# A nanobody against a helical face of a MurR/RpiR regulator

A tryptophan juts from a helix at this site, with a lysine and an arginine close by. It belongs to a MurR/RpiR family transcriptional regulator from Enterococcus, possibly a single domain of it, and the binder was a 121-residue nanobody. All structures and binding outcomes here were computed, not measured.

Target: MLFLTYDPQLNPTELEIYKYISHNIEKVPYMTIRELADEIHFSKTAIWRFCQKFECEGYTDFKFKLKNYLSERKKNSPTKIFR

Starting nanobody: EVQLVESGGGLVQPGGSLRLSCAASGSILSVEIMAWYRQAPGKGRELVAGIDDDGGTDYADSVKGRFTISRDNAKNTLYLQMNSLRPEDTAVYYCAFDIRIDSGNNFKTYWGQGTLVTVSS

Structure prediction before any mutation:
Amino acid sequence: MLFLTYDPQLNPTELEIYKYISHNIEKVPYMTIRELADEIHFSKTAIWRFCQKFECEGYTDFKFKLKNYLSERKKNSPTKIFR
Amino acid sequence: EVQLVESGGGLVQPGGSLRLSCAASGSILSVEIMAWYRQAPGKGRELVAGIDDDGGTDYADSVKGRFTISRDNAKNTLYLQMNSLRPEDTAVYYCAFDIRIDSGNNFKTYWGQGTLVTVSS
């Protein structure tokens, strides 16, 4: 579970975005919001809204926090993406 | 420096309409996403509507069919047409722009200071 320390209320669109990111966690930090939107067939606005729900300032901020999470995970130290 | 300024808030009766505007000033490379959020007293901030630079829109279920978001890219201005207003729509409305900050495909979200909308008899 990438970010889930509790179960936020995700609508169906948000759940699909979350599932894709969770299964592609090492790929997503290198994708633009347009590339991700095209890949999962949602609008850029839907992805940006998803990031805001996880307390990121947007997709750029989300990718930065995701990279940090992956870096900390490789050191066997669990790190929450969100605080 | 980029600054966002909301306008168009005010007091309106239930069933009435308001049009909110949000204008950006300063040196702006491009704006990918523009959105409206609102925060009612004692509640968390929630999305109202968003629109991207390709025209893709997203609305909260509570406002679908009543609110229309639009943007003017030449003026870097965001609009919200609010129709059939209800007391539950009473909140401070904030605009947010996700703005390109460099040539490296990096963006930052900027927020306005808010405009109050009161729907009351």

Numbering runs sequentially along each chain, not by an antibody scheme. Each variant was built on and compared with the best design so far, the reference.

## CDR1 and the surface around target Lys44

The first variant combined E32W and D58W. Binder Glu32 in CDR1 had formed a salt bridge with target Lys44, and Asp58 in CDR2 one with target Arg49. As long as both mutations were included, the binder was predicted to fall far short of the reference. No reliable pose emerged; trading two charge pairs for bulky rings may have been too much.

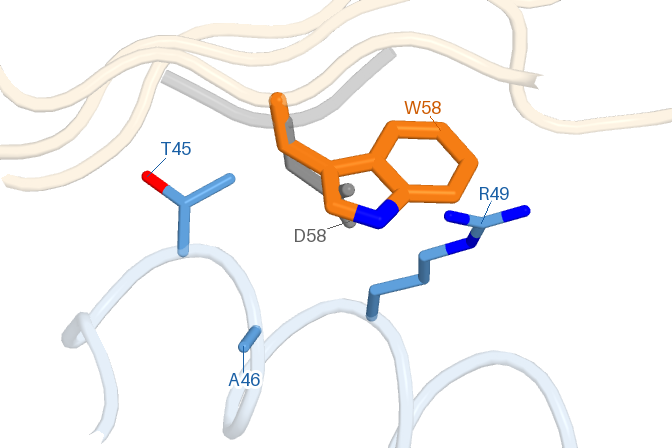
D58W laid onto the earlier pose near target Thr45, Ala46 and Arg49, with the old side chain gray, the new one orange and target residues blue. In every panel, a dashed line is a polar contact in that particular model; the description keeps to bonds found in a majority of the models.

E32L changed the same glutamate, alongside G104Y at a CDR3 position with no lasting contact. The bottom line was improved predicted binding, and both were carried forward. Leu32 lay against target Ile33 and Lys44, binder Ile33 gained target Thr45, and Tyr104 found no steady partner. Hydrophobic contact plausibly outweighed the lost salt bridge, though the leucine was not tested alone.

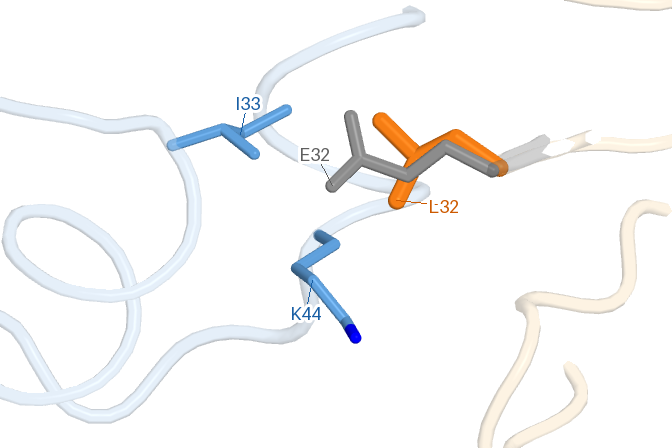
E32L beside target Ile33 and Lys44.

Next came L32P, I33L and T109A. Besides the Leu32 contacts, these affected binder Ile33, resting on target Lys44, Thr45 and Trp48, and Thr109 in CDR3, hydrogen-bonded to target Trp48 and the Glu57 backbone. They left a far weaker predicted binder, with no dependable placement. Disturbing both neighbors of the tryptophan could explain this, as could proline's constraint on CDR1.

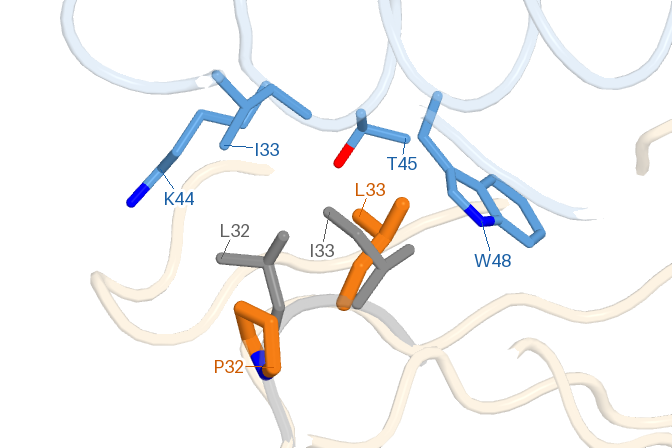
I33L and L32P laid onto the earlier pose near target Ile33, Lys44, Thr45 and Trp48.

L32V and T109R altered that same leucine and hydrogen-bonding threonine. By the model's reckoning, this variant was much weaker than the reference. Its pose was uncertain, but valine has less reach, and arginine may not have fitted the threonine's niche.

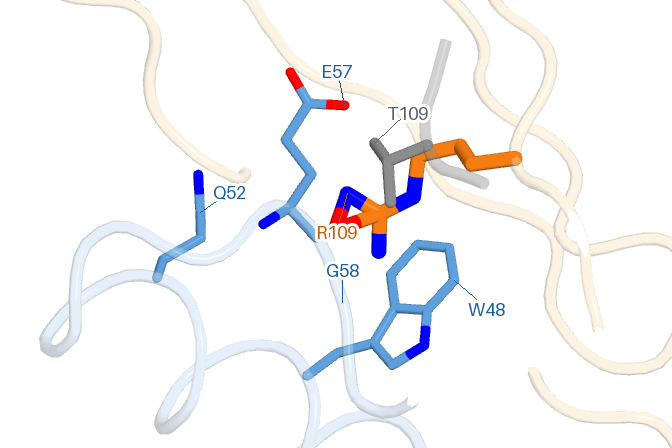
T109R near target Trp48, Gln52, Glu57 and Gly58.

I33D and I51K put charges in place of the binder's CDR1 isoleucine, against target Trp48, and a CDR2 isoleucine that grazed target Thr45. This binder was expected to bind far less avidly. No convincing complex formed, perhaps because burying charge is costly.

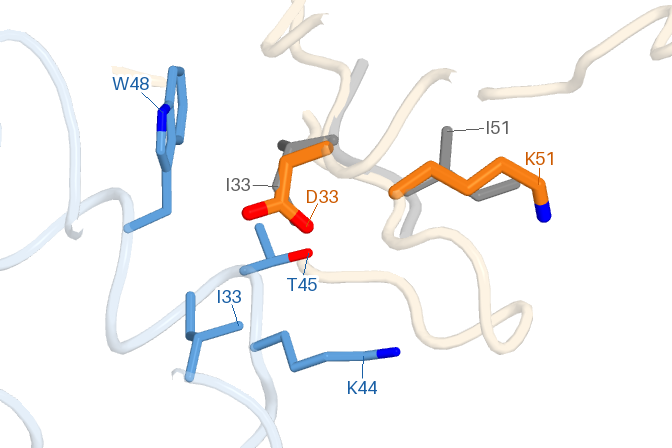
I33D and I51K laid onto the earlier pose near target Ile33, Lys44, Thr45 and Trp48.

## CDR2 and the basic patch

D53P and D58F removed binder aspartates paired with target Lys44 and Arg49, respectively. With these, the modelled grip was worse. The nanobody took a different pose, with Phe58 against target Asp61, Phe64 and Lys65, and Pro53 without a steady contact. The acids may have helped orient it.

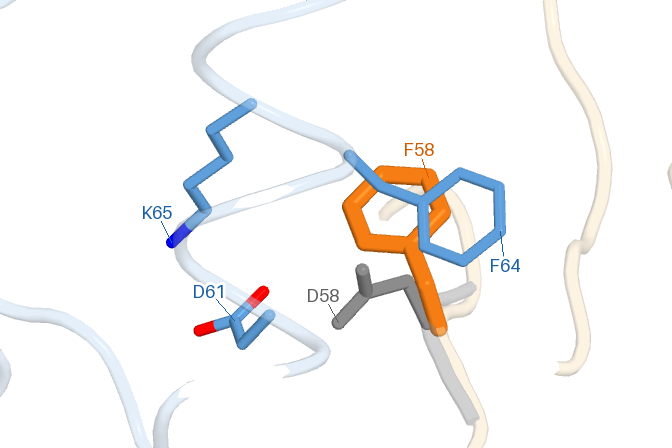
D58F near target Asp61, Phe64 and Lys65, with the old binder laid onto the new pose.

I33T and D98G shrank binder residues in CDR1 and CDR3 that both leaned on target Trp48. With the pair included, the binder was predicted to underperform the reference badly. It could not be placed reliably, probably because too little remained to enclose the indole.

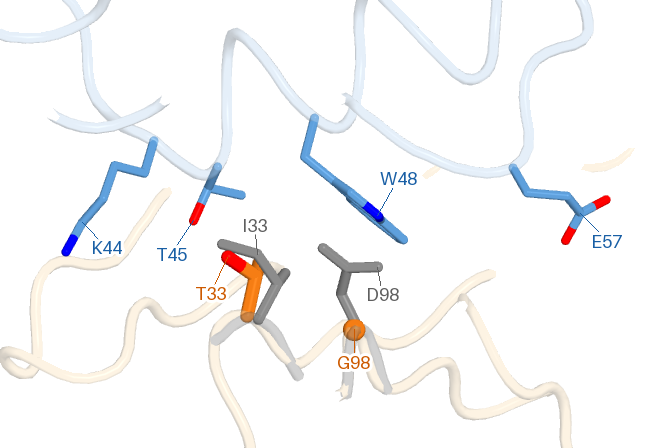
I33T and D98G laid onto the earlier pose near target Lys44, Thr45, Trp48 and Glu57.

D54Y replaced an aspartate bridging target Arg34 and Lys44, while F107Y changed a CDR3 residue bonded through backbone to target Thr60. The computed verdict was improved binding, and both entered the reference. Tyr54 lay against Arg34 and hydrogen-bonded to it, and Tyr107 kept the backbone bond. Binder Tyr37 gained a hydrogen bond to target Gln52 and binder Lys108 a salt bridge to target Glu57, while the Leu32–Lys44 and Asp58–Arg49 contacts lapsed. A small reseating may have contributed.

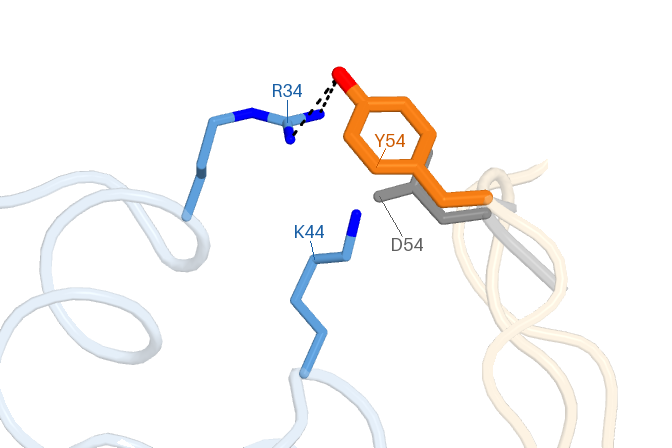
D54Y beside target Arg34 and Lys44.

L32E and Y107F restored starting residues where the binder touched target Ile33 and Thr60. They left a much weaker binder in the prediction. Glu32 regained target Lys44 and Phe107 held the backbone bond, but the new links to target Gln52 and Glu57 vanished. The recovered salt bridge apparently could not compensate.

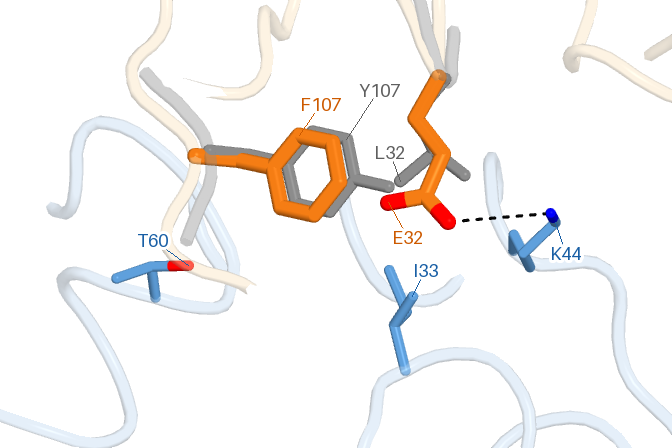
L32E and Y107F with target Ile33, Lys44 and Thr60.

Y54D took the tyrosine off target Arg34, together with N105G at a CDR3 asparagine that brushed target Thr32 and Thr60. The model reckoned this variant far weaker. Asp54 again bridged target Arg34 and Lys44, and binder Asp58 regained Arg49, but bonds to target Ser43, Gln52 and Glu57 were lost. The binder seemed to have slipped toward its earlier seating.

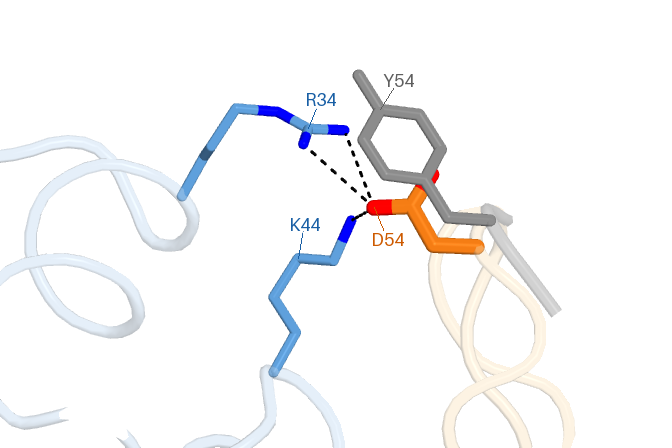
Y54D beside target Arg34 and Lys44.

The next variant repeated Y54D and N105G and added S103D, at a CDR3 serine with no regular contact. It was expected to bind much less avidly than the reference. Asp54 reached only target Lys44, and Asp103 found no partner. Asp58 again exchanged target Ser43 for Arg49, while binder Ala96 left Trp48 and Lys108 lost Glu57, suggesting a similar slip.

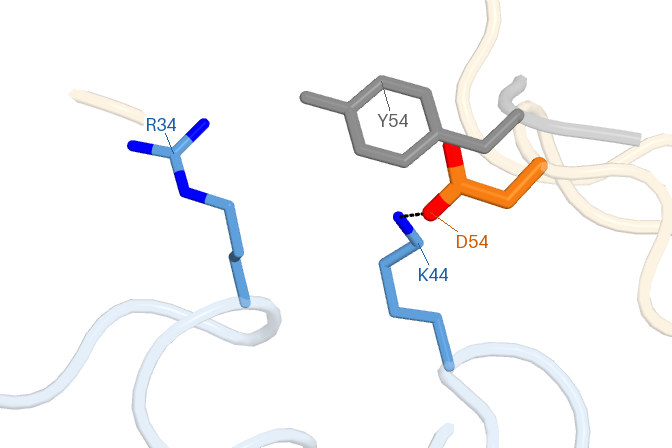
Y54D with target Arg34 and Lys44.

## CDR3 along target Glu57 and Thr60

G50R, N106I and T109L changed a CDR2 glycine skimming target Thr45, an asparagine against target Thr60, and the threonine bonded to target Trp48 and Glu57. With these, the predicted grip was far worse, and the pose was unresolved. Arginine may have crowded the interface, and leucine lacks threonine's hydroxyl.

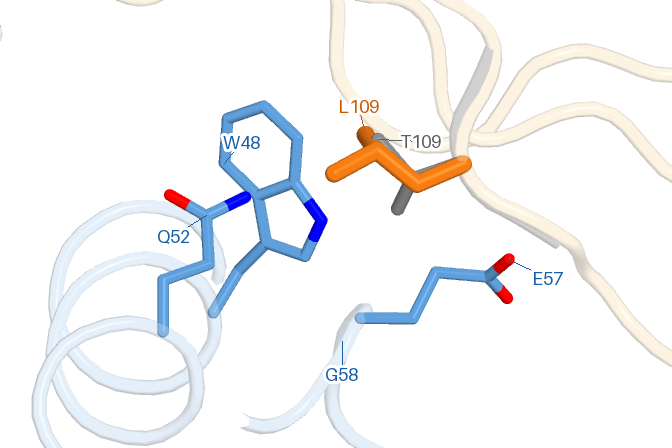
T109L laid onto the earlier pose near target Trp48, Gln52, Glu57 and Gly58.

K108E and T109L altered neighboring binder residues that held target Glu57, by a salt bridge and hydrogen bonds respectively. As long as both were present, the binder was predicted to trail the reference by a wide margin. No trustworthy pose resulted; facing Glu57 with another acid probably compounded the missing hydroxyl.

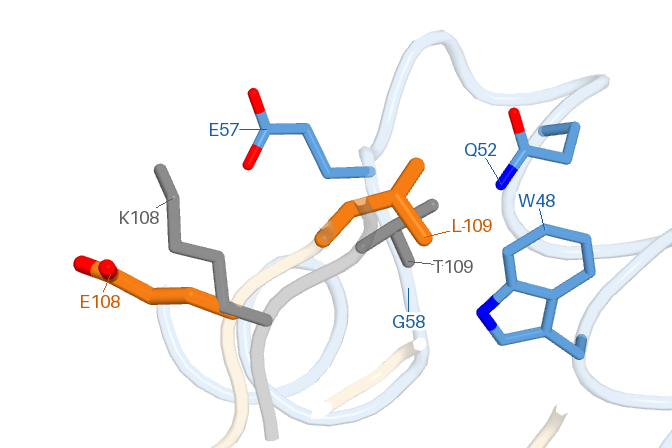
T109L and K108E near target Trp48, Gln52, Glu57 and Gly58.

## The rim near target Ser43

G56V, S103D and N105G were all peripheral: binder Gly56 in CDR2 and Ser103 had no stable contacts, and Asn105 only brushed the target. The bottom line was essentially unaffected predicted binding, so the reference stayed. Val56 just reached target Ser43, Gly105 grazed Thr60 and Asp103 remained free, consistent with little change.

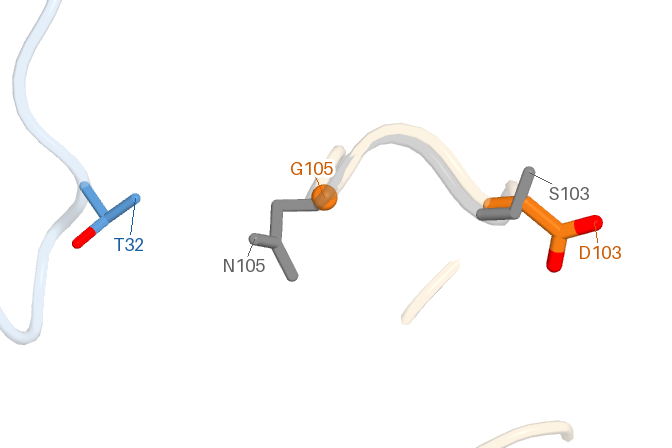
N105G and S103D near target Thr32.

Y54D, G56V and N105G combined two of those peripheral mutations with removal of the tyrosine on target Arg34. They left a stronger predicted binder, and all three were kept. Asp54 bridged target Arg34 and Lys44, this time with the bonds to Ser43 and Gln52 intact. Only G56V separated this from the much weaker Y54D/N105G variant, so valine made the difference in this background. Its faint touch on Ser43 hardly explains that; it may have stiffened CDR2.

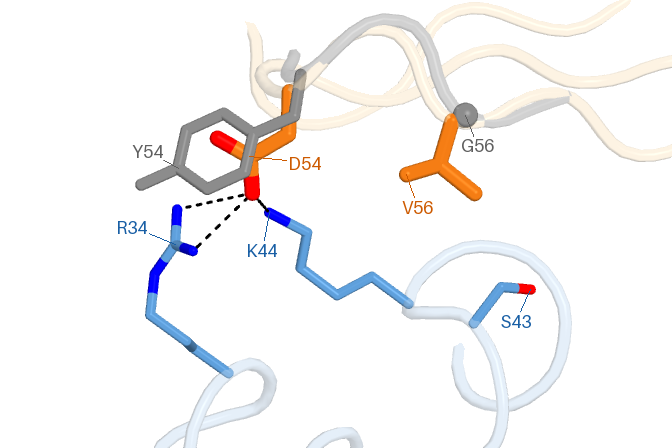
Y54D and G56V with target Arg34, Ser43 and Lys44.

## Around target Trp48 and Thr45

L32I, I51S and K108H changed the leucine on target Ile33 and binder residues now only grazing target Thr45 and Glu57. By the model's reckoning, the variant was weaker. Ile32 touched target Lys44 instead of Ile33, Ser51 still grazed Thr45, and His108 hydrogen-bonded to Glu57. The lost hydrophobic contact may have outweighed that bond.

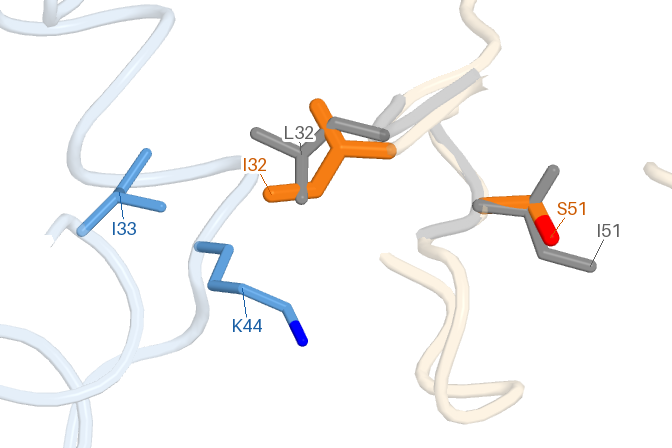
L32I and I51S near target Ile33 and Lys44.

Y107L and T109A replaced the tyrosine bonded to target Thr60 and the threonine bonded to target Trp48 and Glu57. This binder was expected to bind less avidly. Leu107 kept the backbone bond, but Ala109 merely rested against Glu57. Binder Asp98 picked up a hydrogen bond to Trp48, apparently an incomplete substitute.

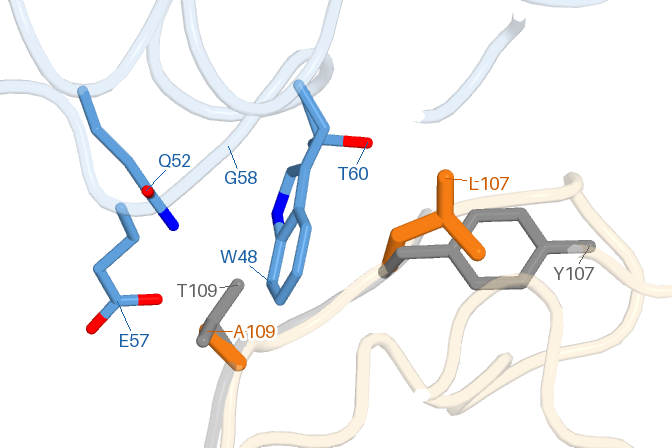
T109A and Y107L with target Trp48, Gln52, Glu57, Gly58 and Thr60.

I33L and G50N altered the binder isoleucine on target Lys44 and Trp48 and the glycine beside target Thr45. With them, the modelled grip was far worse. Both new side chains met Thr45, and Leu33 kept Trp48, but Ala96 and Thr109 lost their contact and hydrogen bond with that ring, and Asp58 lost target Ser43. Extra bulk over Thr45 may have wedged the binder out of position.

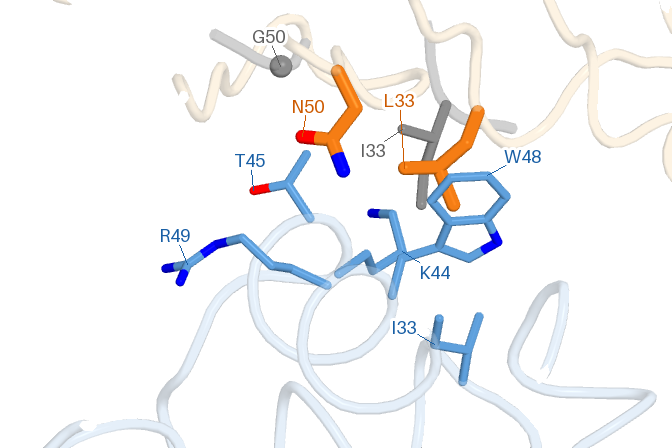
I33L and G50N with target Ile33, Lys44, Thr45, Trp48 and Arg49.

D58E and A96I enlarged an aspartate bonded to target Ser43 and a CDR3 alanine against target Trp48. With both included, the binder was predicted to underperform the reference greatly. Glu58 and Ile96 kept those contacts, but binder Ala35 left Trp48 and Tyr37 lost its bond to target Gln52, suggesting overfilling.

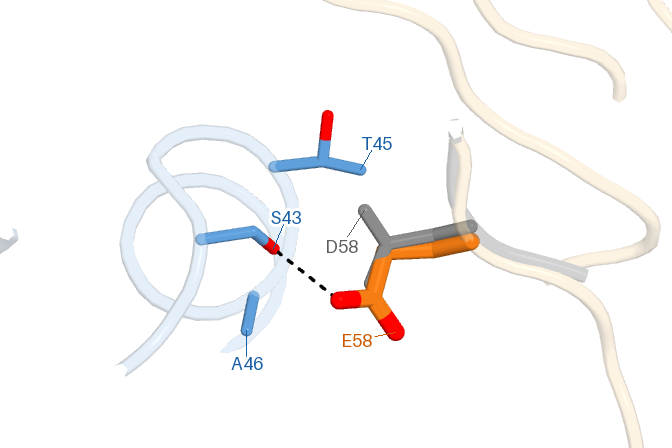
D58E near target Ser43, Thr45 and Ala46.

## What the target wants

The best design was the Y54D/G56V/N105G variant, which differed from the start by E32L, G56V, G104Y, N105G and F107Y. It had a confidently modelled interface and was predicted to bind far better than the starting nanobody.

Final nanobody: EVQLVESGGGLVQPGGSLRLSCAASGSILSVLIMAWYRQAPGKGRELVAGIDDDGVTDYADSVKGRFTISRDNAKNTLYLQMNSLRPEDTAVYYCAFDIRIDSYGNYKTYWGQGTLVTVSS

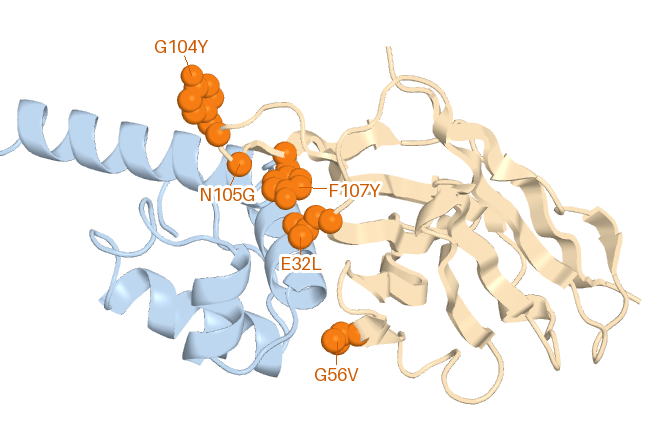
The whole final complex, with the target pale blue, the binder pale orange and side chains that differ from the start as orange spheres.

The predictions favored a close fit around target Trp48, supplied by binder Ile33, small alanines at 35 and 96, Tyr37, Asp98 and the hydrogen-bonding Thr109. They also favored leucine at binder position 32 against target Ile33, and aspartates at 52 to 54 facing the Arg34 and Lys44 patch, with Asp54 doing best alongside Val56. At the edges, binder Asp58 bonded to target Ser43, Tyr37 to Gln52 and Tyr107 through backbone to Thr60, while Leu47 covered Arg49.

The predictions argued against replacing binder Ile33, Asp58 or Thr109, adding bulk at 50 or 96, and placing an acid at 108, although each of these was tried only with other mutations. Throughout, restoring a salt bridge appeared to count for less than keeping the whole binder well seated around the tryptophan.